Interviewer: The target is a luciferase domain-containing protein from Actinomadura, possibly just one domain of it: MADTAGENGGRLLEQVGSWPDVAVVRADCGLGSALAADGRQVLHLHGGDEAEFRLTRPVLERLGAALAGSGRVRVRPGGEWVAVRLDTDSDMALALSLTSVALKATTGTRAPSPCGALADVPG

The starting design is a 73-residue minibinder: SNEPGDVTVRIYFGEDEDEDEDYFEFRIREPLSAGYDFARALGLEIVEEEDDEEAITVRARKDGIRLVFERRR

Structure prediction before any mutation:
Amino acid sequence: MADTAGENGGRLLEQVGSWPDVAVVRADCGLGSALAADGRQVLHLHGGDEAEFRLTRPVLERLGAALAGSGRVRVRPGGEWVAVRLDTDSDMALALSLTSVALKATTGTRAPSPCGALADVPG
Amino acid sequence: SNEPGDVTVRIYFGEDEDEDEDYFEFRIREPLSAGYDFARALGLEIVEEEDDEEAITVRARKDGIRLVFERRR
């Protein structure tokens, strides 16, 4: 039961990777896998138990406080990526919704800033 | 049609409740329950649910964020 979080990242990428006009590629940060649309990476999966979503600054300017207030989404000051742990079925549903937000928000944007991946060993 | 991606989501920002001001619109490739989960993740309260022959429409809001999601039947 405790190990299902490690499988959830793979499940997420399998599901969203089957969507039209996207591809699963190597994360351009060098850690793990990503979902890309039109050459832009919008989702990073570094360890299988947490995913990051590029929501962009305009979206986070309006939604960031609400997302952070839930306790389920980690938002860094000045960043455009958010992180979500993939522990429960509800987390998976949130991740799918954020994938859709990221795909829409990044349409027509310039190259993204670096994701918030930490070099730390996952705990 | 109950195909994934049929749920349309609109997120409105601002102090006015003018629905002509669409700021951000996207589709969710999931059942309608995902719209409720997303509203909850944003901390929004459901304020209206309409169920008619053409669609189910749900409205949620809190502070300056308004969310409307709709699934056509």

Where do they meet?

Designer: Mainly on the target's helical stretches from V59 to S70 and S90 to A105, with its loop residues W19, P20 and R72 nearby. The binder faces them chiefly with its second strand and first helix. All structures and binding changes here come from a model's predictions, not from measurement.

Interviewer: What happens when the binder takes E25I, R29K, A41L and L42V?

Designer: This mutant ranks below the start. Originally R29 rests on the target's W19 and P20, A41 on its L94 and L42 on its L67, while E25 grazes its K104. The mutant has no reliable placement, so I can't single out an edit.

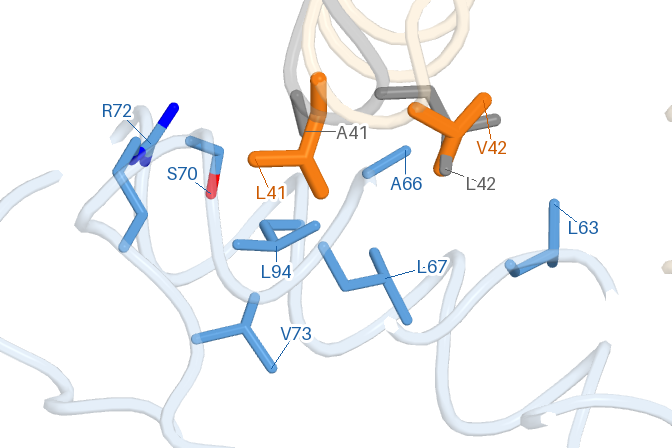
A41L and L42V near the target's L63, L67 and L94, with old side chains gray, new ones orange and target residues blue. In every panel, a dashed line is a polar contact in that particular model; only those that persist from model to model count as bonds in the text.

Interviewer: And Y23I, F26T and L42F?

Designer: Computed binding drops sharply, again without a dependable pose. Y23 has no steady contact to lose, but threonine removes the F26 ring that covers the target's S100 and V101, and phenylalanine adds bulk beside its L67. Either might contribute.

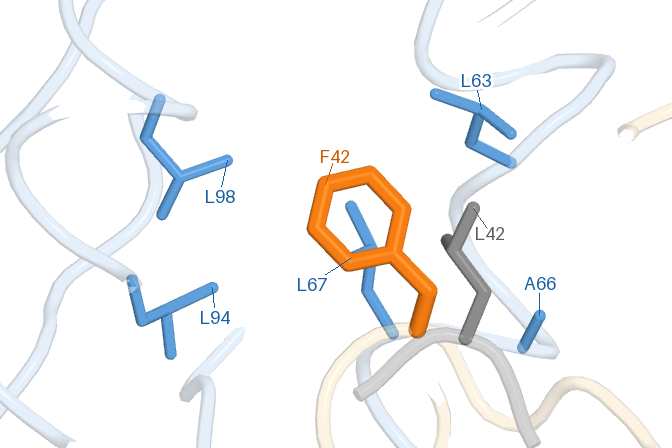
L42F beside the target's L63, A66, L67, L94 and L98.

Interviewer: What about E30I, in a binder loop?

Designer: It scores above the start and becomes the running best. Glutamate lies against the target's L96, whereas isoleucine only brushes A93 and L96. Removing a charge beside nonpolar residues may help, but the contacts alone don't explain the gain.

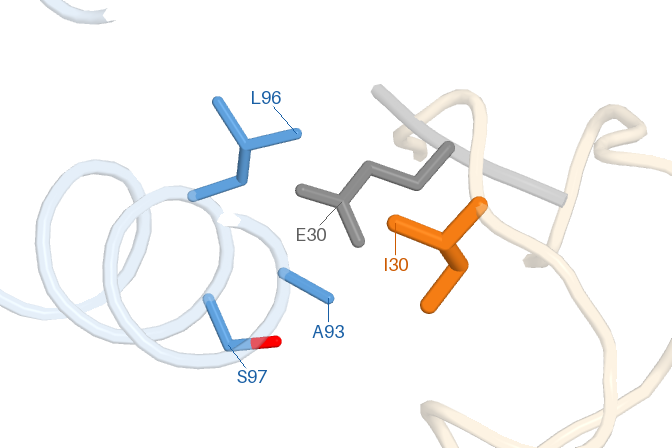
E30I near the target's A93, L96 and S97.

Interviewer: How does I11A, in the first strand, compare?

Designer: It ranks far lower. In the running best, I11 just grazes the target's V101, and alanine makes no lasting contact. That small loss hardly explains the drop, so isoleucine may also support the binder's own packing.

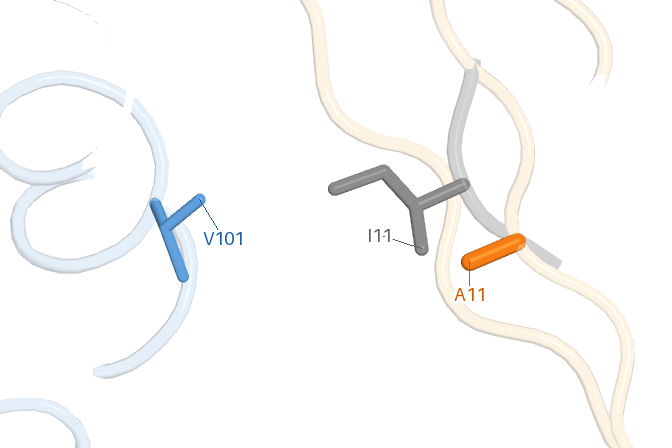
I11A near the target's V101.

Interviewer: Suppose we combine R29Y, I30D, P31S and D37E.

Designer: Computed binding rises greatly, and all four edits carry forward. E37 keeps aspartate's salt bridge to the target's R72 and hydrogen bond to S90, and its longer chain also packs against S90, A93 and L94. Y29 settles on the target's W19, where arginine only skimmed Q15 and L96. D30 loses contact, while S31 brushes L96.

Elsewhere, the binder's F26 reaches K104, F38 reaches L98 and R27 gains a backbone hydrogen bond to S100, though I65 leaves L63. No edit can take sole credit.

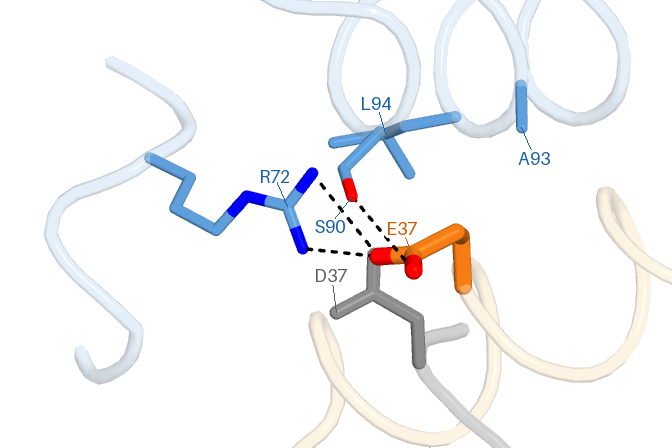
D37E with the target's R72, S90, A93 and L94.

Interviewer: What does the binder's K62R do?

Designer: It scores about level with the running best and isn't kept. Lysine has no steady contact, and arginine, with the same charge, only just reaches the target's A66.

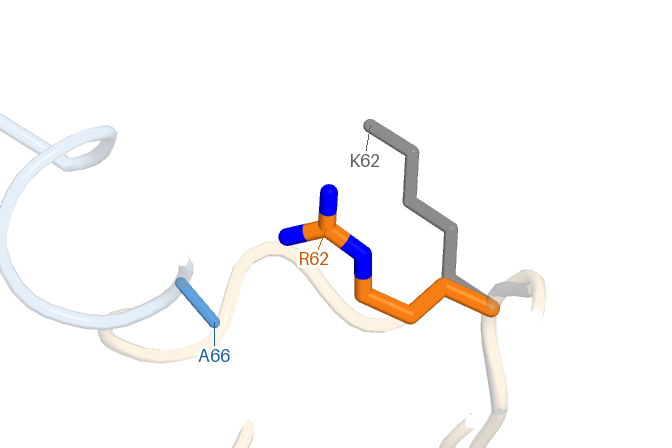
The binder's K62R near the target's A66.

Interviewer: And E3L, near the binder's amino terminus?

Designer: The ranking is essentially unchanged, so E3 stays. Neither side chain engages the target steadily.

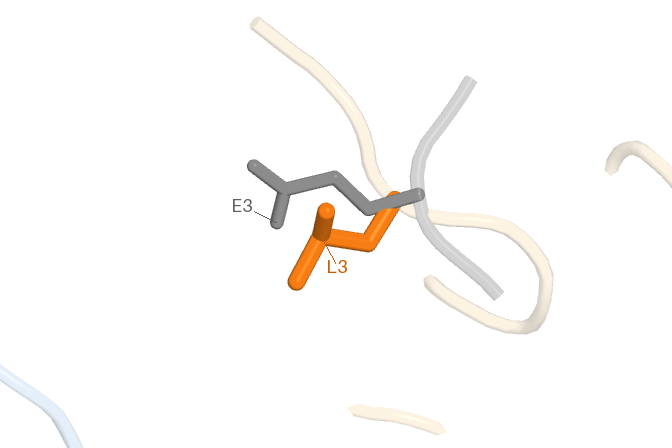
E3L, with no target residue close enough to draw.

Interviewer: What comes of A34Y, in the binder's helix?

Designer: It is expected to be a much weaker binder. Alanine sits against the target's A93, and tyrosine adds L96 and a backbone hydrogen bond to S97. The binder's L42 also gains A66, but E25 loses its backbone bond to K104, E37 leaves L94 and F38 leaves L98. I infer that the large ring disturbs how the helix sits.

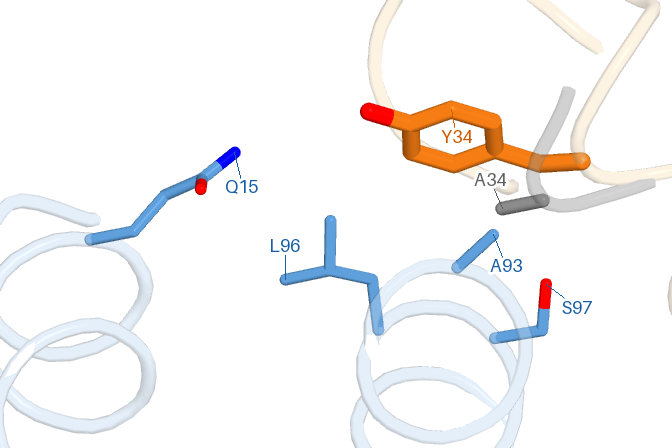
A34Y among the target's Q15, A93, L96 and S97.

Interviewer: How about F13L, F26W and R27V?

Designer: The mutant underperforms the running best in silico. Residue 13 keeps the target's R62 but loses L63. W26 retains phenylalanine's contacts and hydrogen-bonds to S100, while V27 loses the backbone bond to that serine. The binder's F24 also slips off V101 and K104, and D22 loses its salt bridge to the target's R62. Together, these losses seem to outweigh the new bond.

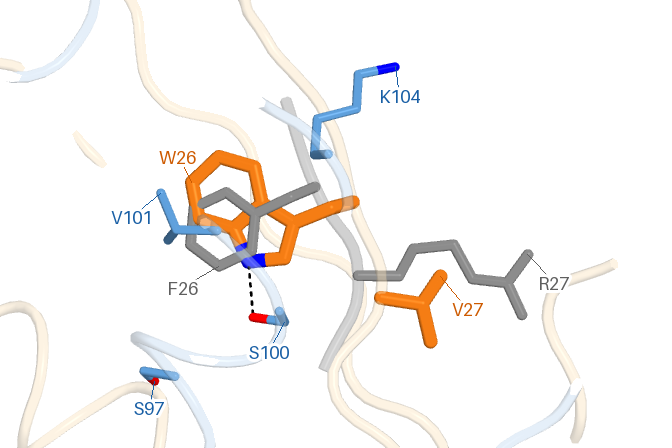
F26W and R27V by the target's S97, S100, V101 and K104.

Interviewer: What about D30E, S31P, G35A and E70R?

Designer: Computed binding holds roughly steady, and none is kept. E30 gains glancing contact with the target's Q15 and L96, and P31 brushes L96 as serine does. Binder positions 35 and 70 have no steady contact either way. These sites look tolerant, although effects could cancel.

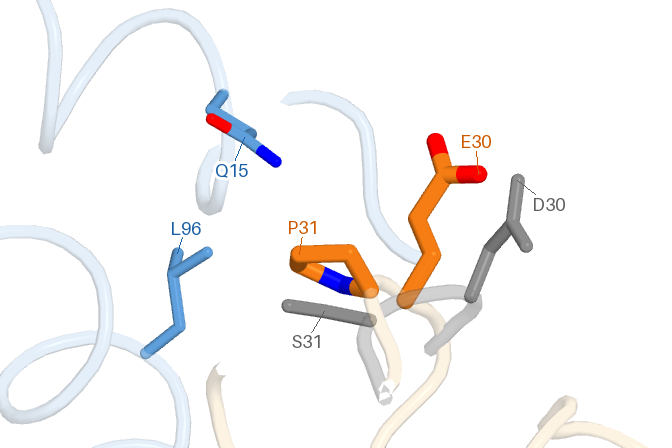
D30E and S31P near the target's Q15 and L96.

Interviewer: And F26G, I28T, S31T and L42F together?

Designer: They score far below the running best. Glycine gives up the F26 ring's packing on the target's S100, V101 and K104, T28 leaves S97, and T31 loses its touch on L96. F42 extends beyond L63 and L67 to L98 and V101, but the pose shifts, taking the binder's I11 and F13 off L63. Extra helix contact apparently can't make up for a stripped strand.

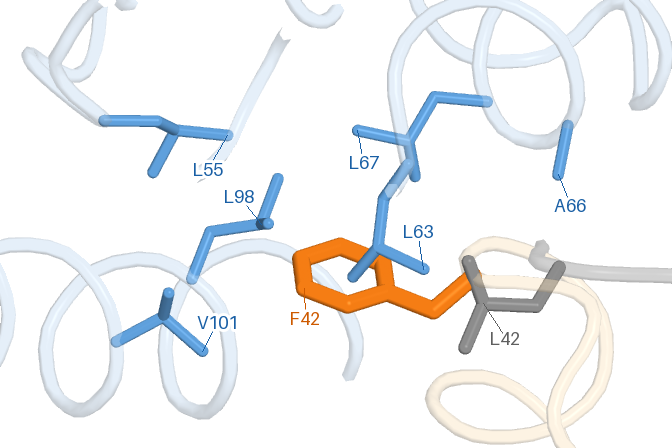
L42F among the target's L63, L67, L98 and V101.

Interviewer: Where do R27E, I28Y and E37R land?

Designer: Far lower in the ranking. E27 keeps the backbone bond to the target's S100, and Y28 adds a hydrogen bond to S97. R37, however, loses the links to R72 and S90 and retains only A93, while the binder's F38 leaves L98 and L42 leaves L63. Positive charge facing the target's R72 is a plausible cause, though not isolated.

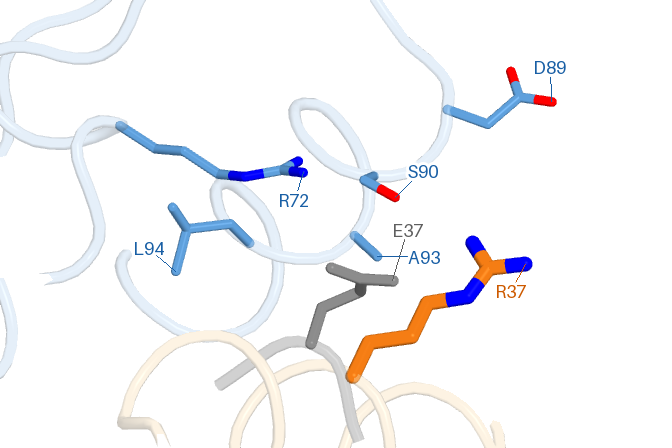
E37R near the target's R72, S90, A93 and L94.

Interviewer: What is predicted for F24Y, E25D, Y29H and E37S?

Designer: A much weaker binder. F24 lies against the target's V59, V101, K104 and A105, but tyrosine keeps only V59, perhaps because its hydroxyl suits that largely nonpolar patch poorly. S37 loses the bonds to R72 and S90. H29 stays on W19 and D25 adds a salt bridge to K104, evidently without compensating.

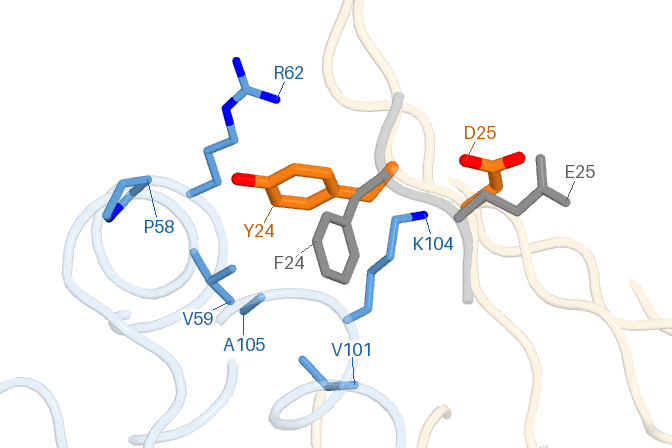
F24Y and E25D by the target's V59, V101, K104 and A105.

Interviewer: And F26A, Y29E, E37V and F38M?

Designer: Computed binding falls steeply. A26 holds only the target's S100, and E29 leaves W19. V37 still meets A93 and L94 but can't bond to R72 or S90. M38 keeps S97 and L98 but misses V101. With so many losses, the blame can't be divided.

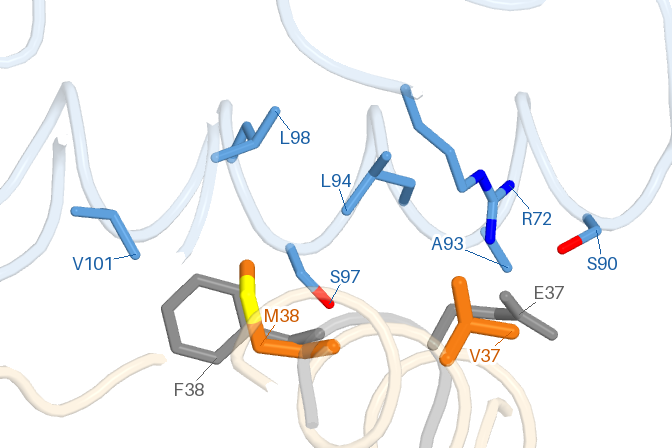
E37V and F38M near the target's R72, L94, L98 and V101.

Interviewer: What does F38V do alone?

Designer: It underperforms badly in silico. Phenylalanine spans the target's S97, L98 and V101, while valine scarcely reaches S97. Being hydrophobic is apparently not enough without the size to fill this space.

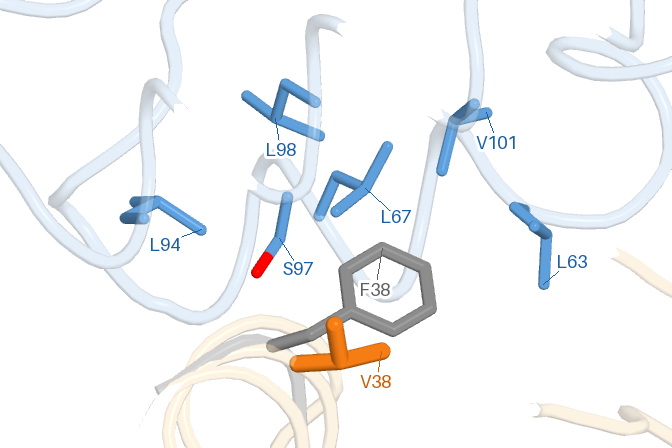
F38V facing the target's S97, L98 and V101.

Interviewer: How do T8D, Y29R and K62R fare?

Designer: This mutant outperforms the running best in silico and replaces it. Restoring arginine at binder position 29 adds the target's P20 to the W19 contact. Position 8 has no steady contact before or after, and the binder's R62 grazes A66. Since K62R alone makes little difference, Y29R is a reasonable explanation, but T8D or the combination could matter.

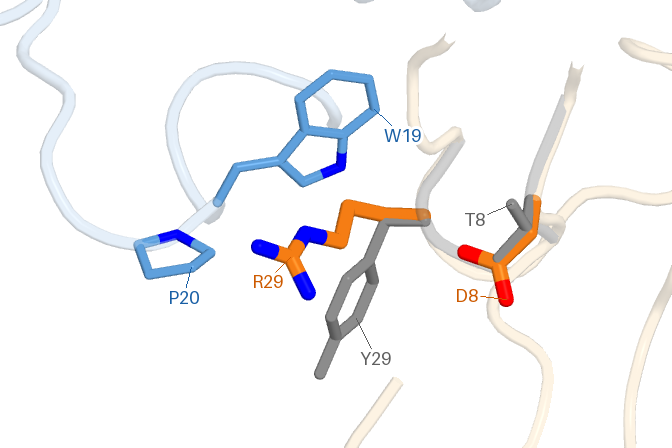
Y29R and T8D, with the target's W19 and P20.

Interviewer: What about F38Y?

Designer: It ranks far below the new running best. Phenylalanine's fit against the target's S97, L98 and V101 gives way to an uncertain pose. The only addition is a hydroxyl, which may be too bulky or too polar to bury there.

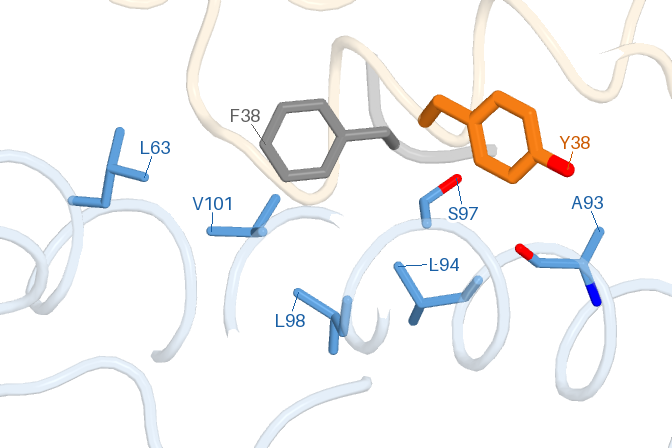
F38Y near the target's L94, S97, L98 and V101.

Interviewer: And Y23N, R29Y, F38N and L42F?

Designer: Computed binding goes down a long way, with no trustworthy pose. Y23 has no steady contact, but the other edits alter residues resting on the target's W19, L98 and L67. Losing the F38 ring fits the earlier pattern, though it may not act alone.

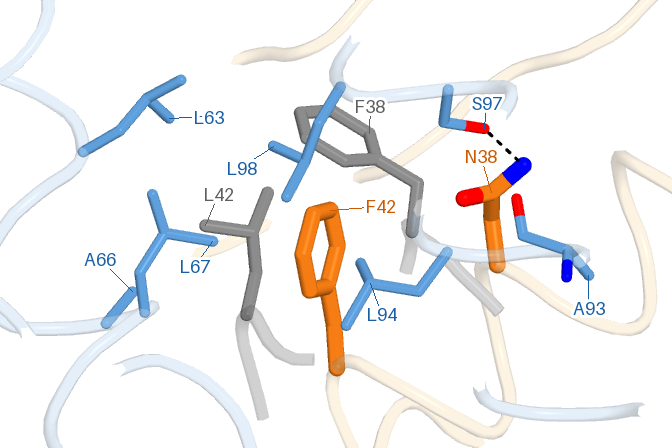
F38N and L42F near the target's L63, L67, L94 and L98.

Interviewer: Which design is best overall?

Designer: The one from the T8D, Y29R and K62R mutant: SNEPGDVDVRIYFGEDEDEDEDYFEFRIRDSLSAGYEFARALGLEIVEEEDDEEAITVRARRDGIRLVFERRR

It ranks far above the start, with a confidently predicted interface. Its net edits are T8D, E30D, P31S, D37E and K62R.

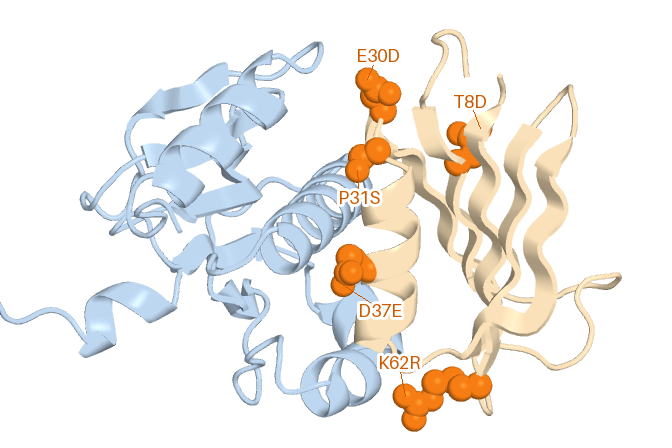
The final complex, with the target pale blue, the binder pale orange and side chains that differ from the start as orange spheres.

Interviewer: So what does this target want from a binder?

Designer: The predictions favor well-fitted hydrophobic side chains against its helices. The clearest cases are the binder's F38 on the target's S97, L98 and V101, a small A34 against A93, and I11 near L63. Grouped edits also point to F24 and F26 around the target's V101 and K104, and F13 and L42 around its L63.

For polar contacts, they favor glutamate at binder position 37, reaching the target's R72 and S90, and backbone bonds from the second strand to S100 and K104. Arginine at 29 suits the target's W19 and P20, with tyrosine also workable.

They argue against shrinking I11 or F38, adding a hydroxyl at 38, or putting a large ring at 34. Less directly, they discourage losing the ring at 26, enlarging L42 or giving up the negative charge at 37.